Redesigning a minibinder against a Micromonosporaceae flavoprotein

The starting design is a 73-residue minibinder with two helices joined by a loop, and it lies against a flavoprotein domain-containing protein from Micromonosporaceae. Every structure here, and every verdict on whether an edit helps, harms or preserves binding, is computed rather than measured.

Target sequence: MSHPSNTKNLCVVVCGAGPAPHVATLVSLAQADGWTVRLIATPAGLEMIDTAALEQQSGAPIRAHFQQAGTPRLRSSATADALIVAPATYNTINKLALGVNDTYALNVIAESIGYGTPVSILPFVNSALAARRPFERAVAALRDEGVQIIYGPGQWVAHPRGTGGQHLATFPWRAALAAVTPQ

Starting design: MSEEEEKKEEKKRELKKYKRDYKDFLKIATDVGSKIAATGGKGFTPEEIANFLAFVAAFTKVYAGYLARILSL

Structure prediction before any mutation:
Amino acid sequence: MSHPSNTKNLCVVVCGAGPAPHVATLVSLAQADGWTVRLIATPAGLEMIDTAALEQQSGAPIRAHFQQAGTPRLRSSATADALIVAPATYNTINKLALGVNDTYALNVIAESIGYGTPVSILPFVNSALAARRPFERAVAALRDEGVQIIYGPGQWVAHPRGTGGQHLATFPWRAALAAVTPQ
Amino acid sequence: MSEEEEKKEEKKRELKKYKRDYKDFLKIATDVGSKIAATGGKGFTPEEIANFLAFVAAFTKVYAGYLARILSL
Repeated sequence: MSHPSNTKNLCVVVCGAGPAPHVATLVSLAQADGWTVRLIATPAGLEMIDTAALEQQSGAPIRAHFQQAGTPRLRSSATADALIVAPATYNTINKLALGVNDTYALNVIAESIGYGTPVSILPFVNSALAARRPFERAVAALRDEGVQIIYGPGQWVAHPRGTGGQHLATFPWRAALAAVTPQ
Repeated sequence: MSEEEEKKEEKKRELKKYKRDYKDFLKIATDVGSKIAATGGKGFTPEEIANFLAFVAAFTKVYAGYLARILSL
């Protein structure tokens, strides 16, 4: 069911990987494209971000926890028009593919996939973890469910040793946003 | 501690956090920017350069806004 306004609501889930302190780049890009952005953080992601700065930038509170009893549910987080998981960890991707929703962030991602919401995932995973068969299977399973995963040949790959700062500063936030942006 | 003293201490803590975070940003931006300039962009795809420029623009704006908020404390 379409929203009665022309607002585009984007949910960004930030996980605890090296690019997390720089998620402001994605927020800025999305806002420039006319998105209203709300942030969700995994527990590890919450430890890596500047919540005050990001809440000022986005104009909305950041959530990391399940709704407490008696607290009204926020409509805009439940009705996002698109969802981006960036950066995504090995742990988040594997849990999501297995259906383990033991955090608020995982539950929101899983519900979005079930609703058929456009979802993109931008992994930041070192080459040793990326070589594990569970990761390969998780990526394939999520792609079979229609999730756009910005990973692999011709896209974003696990980074070689010794290129840390370059990989952080060139993290492809733009590709994750493009994947959920209508043509 | 008085309300004025509490606000002064909060401002001091926020400024310390701002300085640390901005220093970290500047180190990354100058290291990568110097590499792009020194090599004429060799080792970077056009998409990586565009991502870098977006990184610099976003953080400049965010840190300016954050500093303005801290100074208003």

The binder's second helix supplies most of the interface. Near its beginning, E48, N51 and F52 meet the target's A169, T170 and P172. In its middle, F55 and F59 rest on the target's H22. Farther along, V62, G65, Y66 and R69 face the target's D50, A53, Q56 and Q57. From the first helix, V32 touches the target's A169, and K35 forms a hydrogen bond with the target's Q166. Each round edits the best design so far and is judged against it.

Round 1. According to the structural model, F59->M greatly increases binding to the target. Methionine sits against the target's H22, as phenylalanine did. Elsewhere, binder A50 gains contact with target R174, while binder G65 loses its backbone hydrogen bond to target Q56. A slimmer, flexible hydrophobic side chain may let the helix settle more comfortably than a rigid ring does. M59 is carried forward.

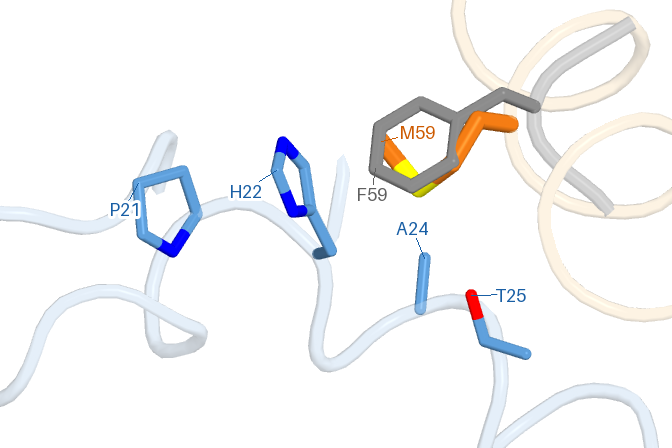
F59->M near target P21, H22, A24 and T25, with the old side chain gray, the new one orange and target residues blue. These views use one predicted model apiece and draw its polar contacts as dashes; a bond that most other predictions lack is treated as absent in the text.

Round 2. In the V62->F variant, predicted recognition of the target is far poorer. Valine only grazes the target's A24, A53 and Q57, so a larger hydrophobic group might seem to have room, yet the variant cannot be placed reliably on the target. The ring may be hard to accommodate in this version of the binder. V62 stays.

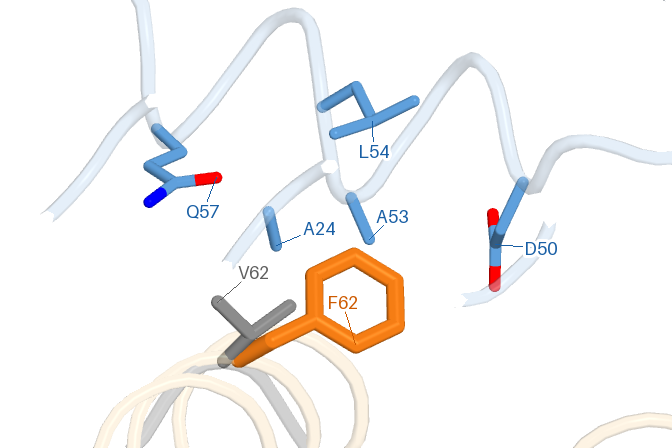
V62->F, laid onto the earlier pose, near target A24, A53, L54 and Q57.

Round 3. The computed effect of V62->E on binding, judged against the best design so far, is a large reduction. Valine's light contacts give way to an uncertain binding arrangement. A likely cost is placing a carboxylate, which prefers water, beside the target's nonpolar A24 and A53. The edit is discarded.

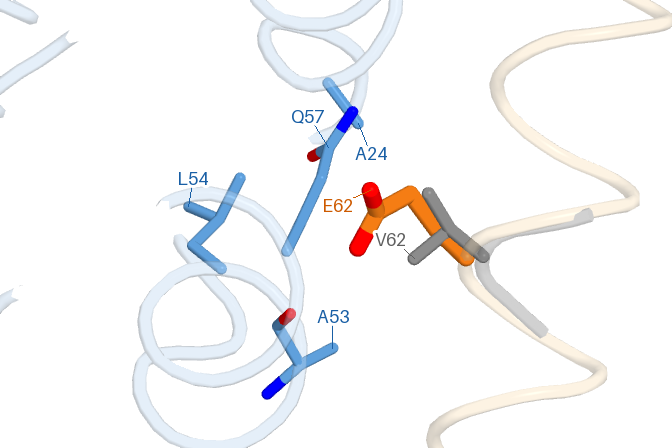
V62->E, laid onto the earlier pose, near target A24, A53, L54 and Q57.

Round 4. For N51->W, the predicted effect on binding is strongly unfavorable. The binder's asparagine nestles against the target's T170, F171, P172 and R174, and hydrogen-bonds to the backbone of that arginine. With tryptophan, no dependable complex emerges. A small amide suits an exposed stretch of backbone, and a bulky indole probably cannot reproduce that fit. N51 stays.

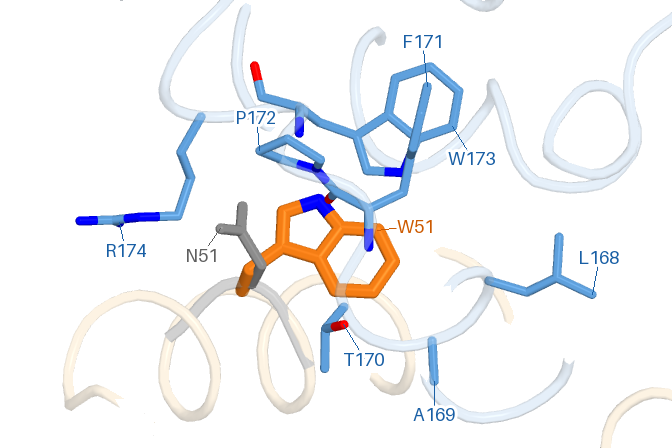
N51->W, overlaid on the earlier pose, with target T170, F171, P172 and R174.

Round 5. The Y66->E variant is a keeper, expected to bind the target better. Tyrosine, late in the second helix, only brushes the target's D50, whereas glutamate rests against the target's A53. It also brings a negative charge close to that same aspartate, which would ordinarily be a penalty, so the contacts explain the gain only in part. E66 joins M59 in the best design so far.

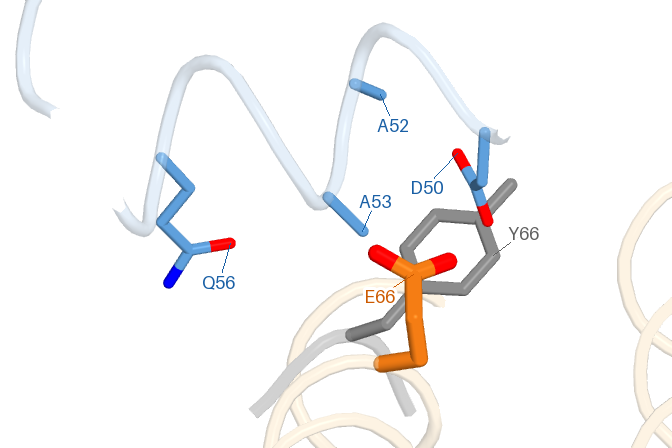
Y66->E beside target D50, A52, A53 and Q56.

Round 6. Tried with E66 in place, V62->F sharply weakens predicted affinity for the target. Valine still makes glancing contact with the target's A24, A53 and Q57, and the phenylalanine variant again has no convincing placement. Removing the tyrosine one helical turn away is evidently not enough to admit the ring. V62 stays.

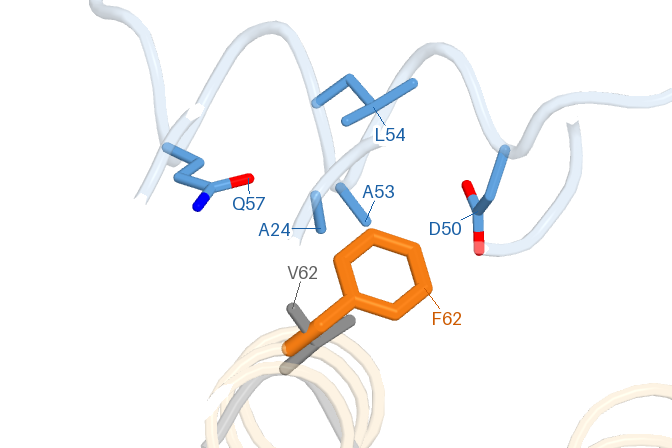
V62->F, overlaid on the earlier pose, with target A24, D50, A53, L54 and Q57.

Round 7. According to the model, E66->D greatly decreases binding to the target. Aspartate keeps the charge but is one methylene shorter, and the binder's position becomes uncertain. It may lose glutamate's contact with target A53 while having less freedom to turn its charge away from target D50. E66 is retained.

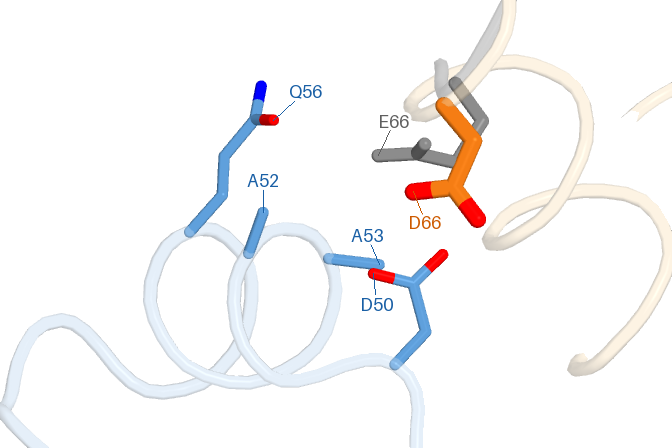
E66->D, laid onto the earlier pose, near target D50, A52, A53 and Q56.

Round 8. In the P46->K variant, modelled recognition of the target is about the same. The position lies at the start of the second helix, where neither proline nor lysine makes lasting contact with the target, which probably explains the tolerance. A hydrogen bond from binder N51 to the backbone of target R174 shows up without any clear benefit. The edit is not carried forward.

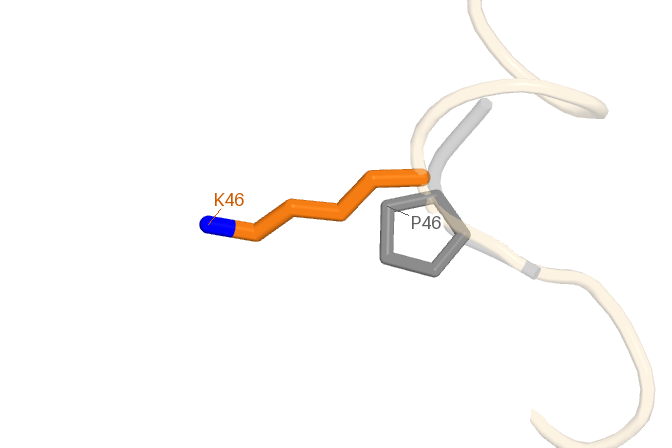
P46->K, with no target residue close enough to be drawn.

Round 9. The joint effect of V62->F and G65->I on predicted binding is a large reduction. Beforehand, valine lightly touches the target's A24, A53 and Q57, and glycine has no consistent partner. Afterward, there is no trustworthy bound structure. Since V62->F alone already does badly in this design, the pair says little about isoleucine. Neither edit is kept.

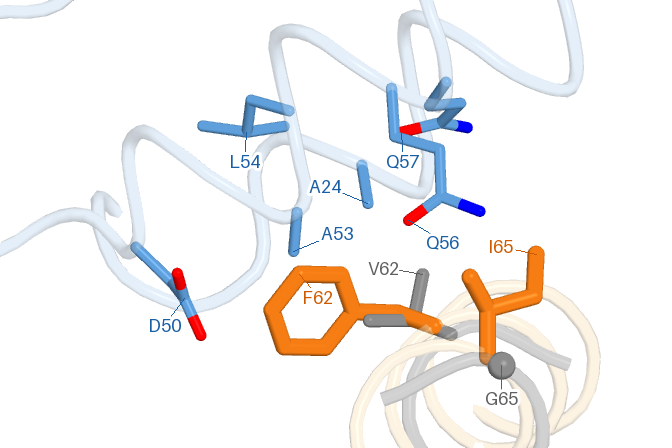
V62->F and G65->I, overlaid on the earlier pose, with target A24, A53, Q56 and Q57.

Round 10. For G65->I alone, the computed effect on binding is strongly unfavorable. Although glycine makes no steady contact in this design, replacing it leaves the binder without a reliable placement. Its backbone reached the target's Q56 in the starting design, so the helix may pass too close here to fit a branched side chain. G65 stays.

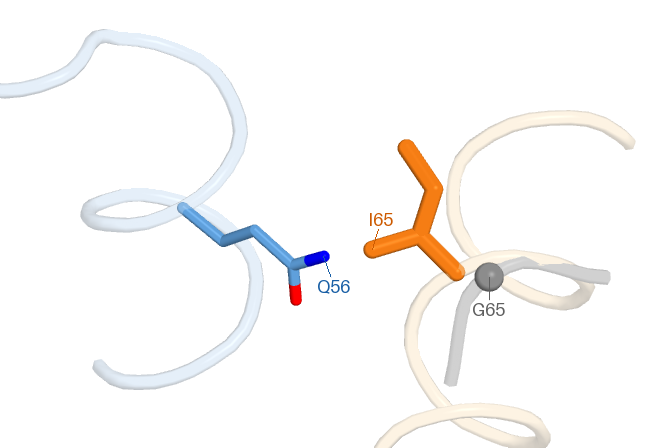
G65->I, laid onto the earlier pose, near target Q56.

Round 11. The E66->R variant brings no real gain or loss in predicted binding. Arginine trades glutamate's contact with target A53 for a salt bridge to target D50. Binder R69 also pairs with that aspartate, and binder N51 gains a hydrogen bond to the backbone of target R174. These attractions may add little because salt bridges must compete with water. With opposite charges faring alike and aspartate faring badly, length and flexibility seem to matter more here than sign. E66 stays.

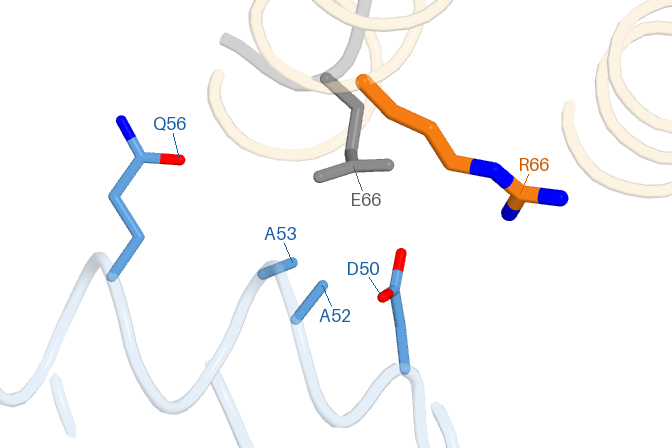
E66->R beside target D50, A52, A53 and Q56.

Round 12. Made together, E48->Q and V62->F improve predicted affinity for the target. Glutamine, early in the second helix, rests on the target's T170 just as glutamate did. Phenylalanine now lies against the target's A24, A53, L54 and Q57, a largely nonpolar patch that suits a ring and that valine hardly reached. Binder M59 adds contact with target A24, and binder G65 regains its backbone hydrogen bond to target Q56. Binder N51 bonds to the backbone of target T170 while leaving target F171 and R174, and binder A50 also loses that arginine.

This variant differs from that of round 6 only by E48->Q, so the glutamine is what makes F62 acceptable, perhaps by letting the helix shift. Its unchanged contact does not reveal how, and since it is not tried alone, the gain cannot be divided between the edits. Both are carried forward.

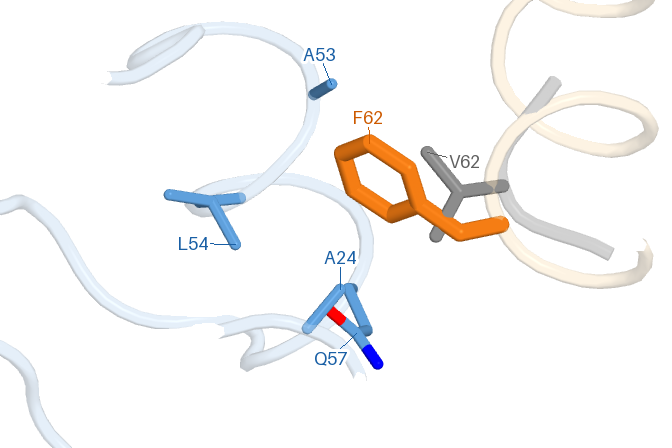
V62->F among target A24, A53, L54 and Q57.

Round 13. According to the structural model, F55->P greatly decreases binding to the target. The phenylalanine spans the target's H22 and A169, linking two parts of the site, and the proline variant finds no well-defined position. Proline both removes the ring and lacks the backbone amide hydrogen needed in mid-helix, and either loss could be responsible. F55 stays.

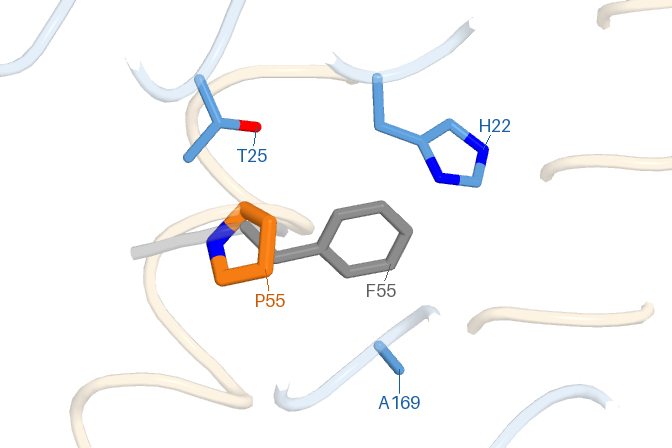
F55->P, overlaid on the earlier pose, with target H22, T25 and A169.

Round 14. In the F52->W variant, predicted recognition of the target is far poorer. Phenylalanine leans on the target's A169, whereas tryptophan yields no credible complex. The small alanine lets the two proteins approach closely, and the larger indole may hold them apart or disturb the binder's own packing. F52 stays.

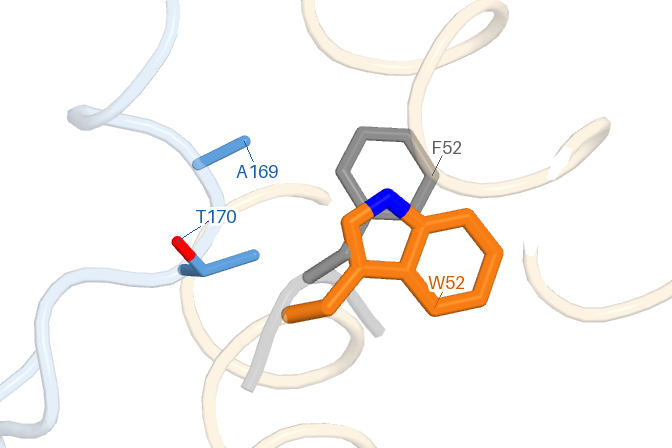
F52->W beside target A169 and T170.

Round 15. The modelled effect of F55->W on binding, judged against the best design so far, is a large reduction. Tryptophan is aromatic and compatible with a helix, yet the well-defined fit against target H22 and A169 is lost. Taken with the proline result, this suggests that the position needs both a regular helix and a side chain near phenylalanine's size. The edit is dropped.

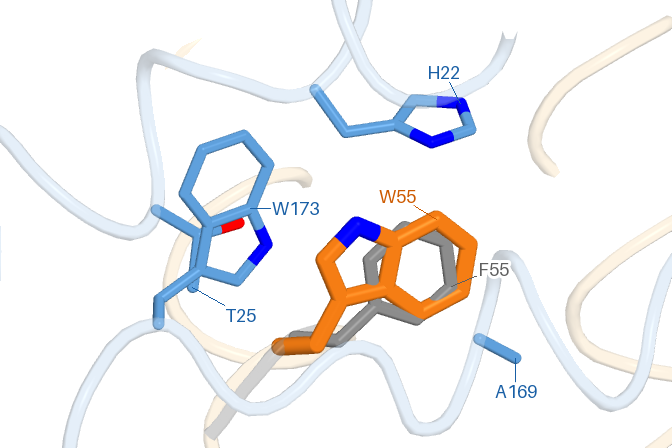
F55->W, laid onto the earlier pose, near target H22, T25, A169 and W173.

The best design overall comes from round 12. It carries E48->Q, F59->M, V62->F and Y66->E, has a confidently modelled interface, and is predicted to bind far better than the start.

Final design: MSEEEEKKEEKKRELKKYKRDYKDFLKIATDVGSKIAATGGKGFTPEQIANFLAFVAAMTKFYAGELARILSL

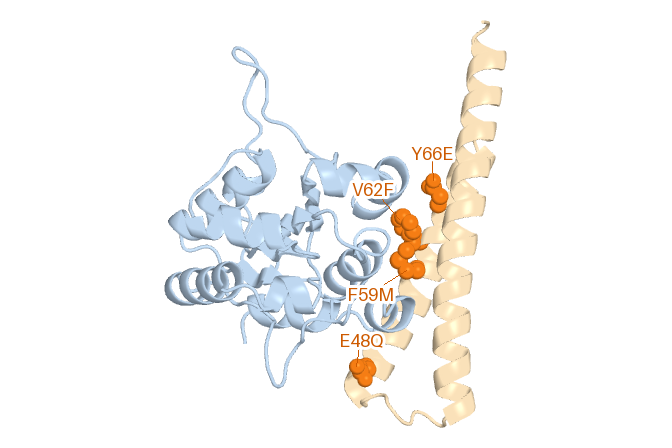
The final complex, with the target pale blue, the binder pale orange and the side chains that differ from the start as orange spheres.

For this target, the predictions favor a helix with a closely fitted hydrophobic face. Binder F52 and F55 cover target A169 and H22, and a flexible methionine at binder position 59 meets target H22 and A24. Phenylalanine at binder position 62 fills the patch formed by target A24, A53, L54 and Q57, but among these variants it is favored only with neutral glutamine at binder position 48.

Around that face, the predictions favor a small amide at binder position 51 to bond with the target's backbone, glycine at 65 beside target Q56, and a long, flexible side chain of either charge at 66 near target D50. They disfavor tryptophan at binder positions 51, 52 and 55, proline at 55, glutamate at 62, isoleucine at 65 and the short aspartate at 66.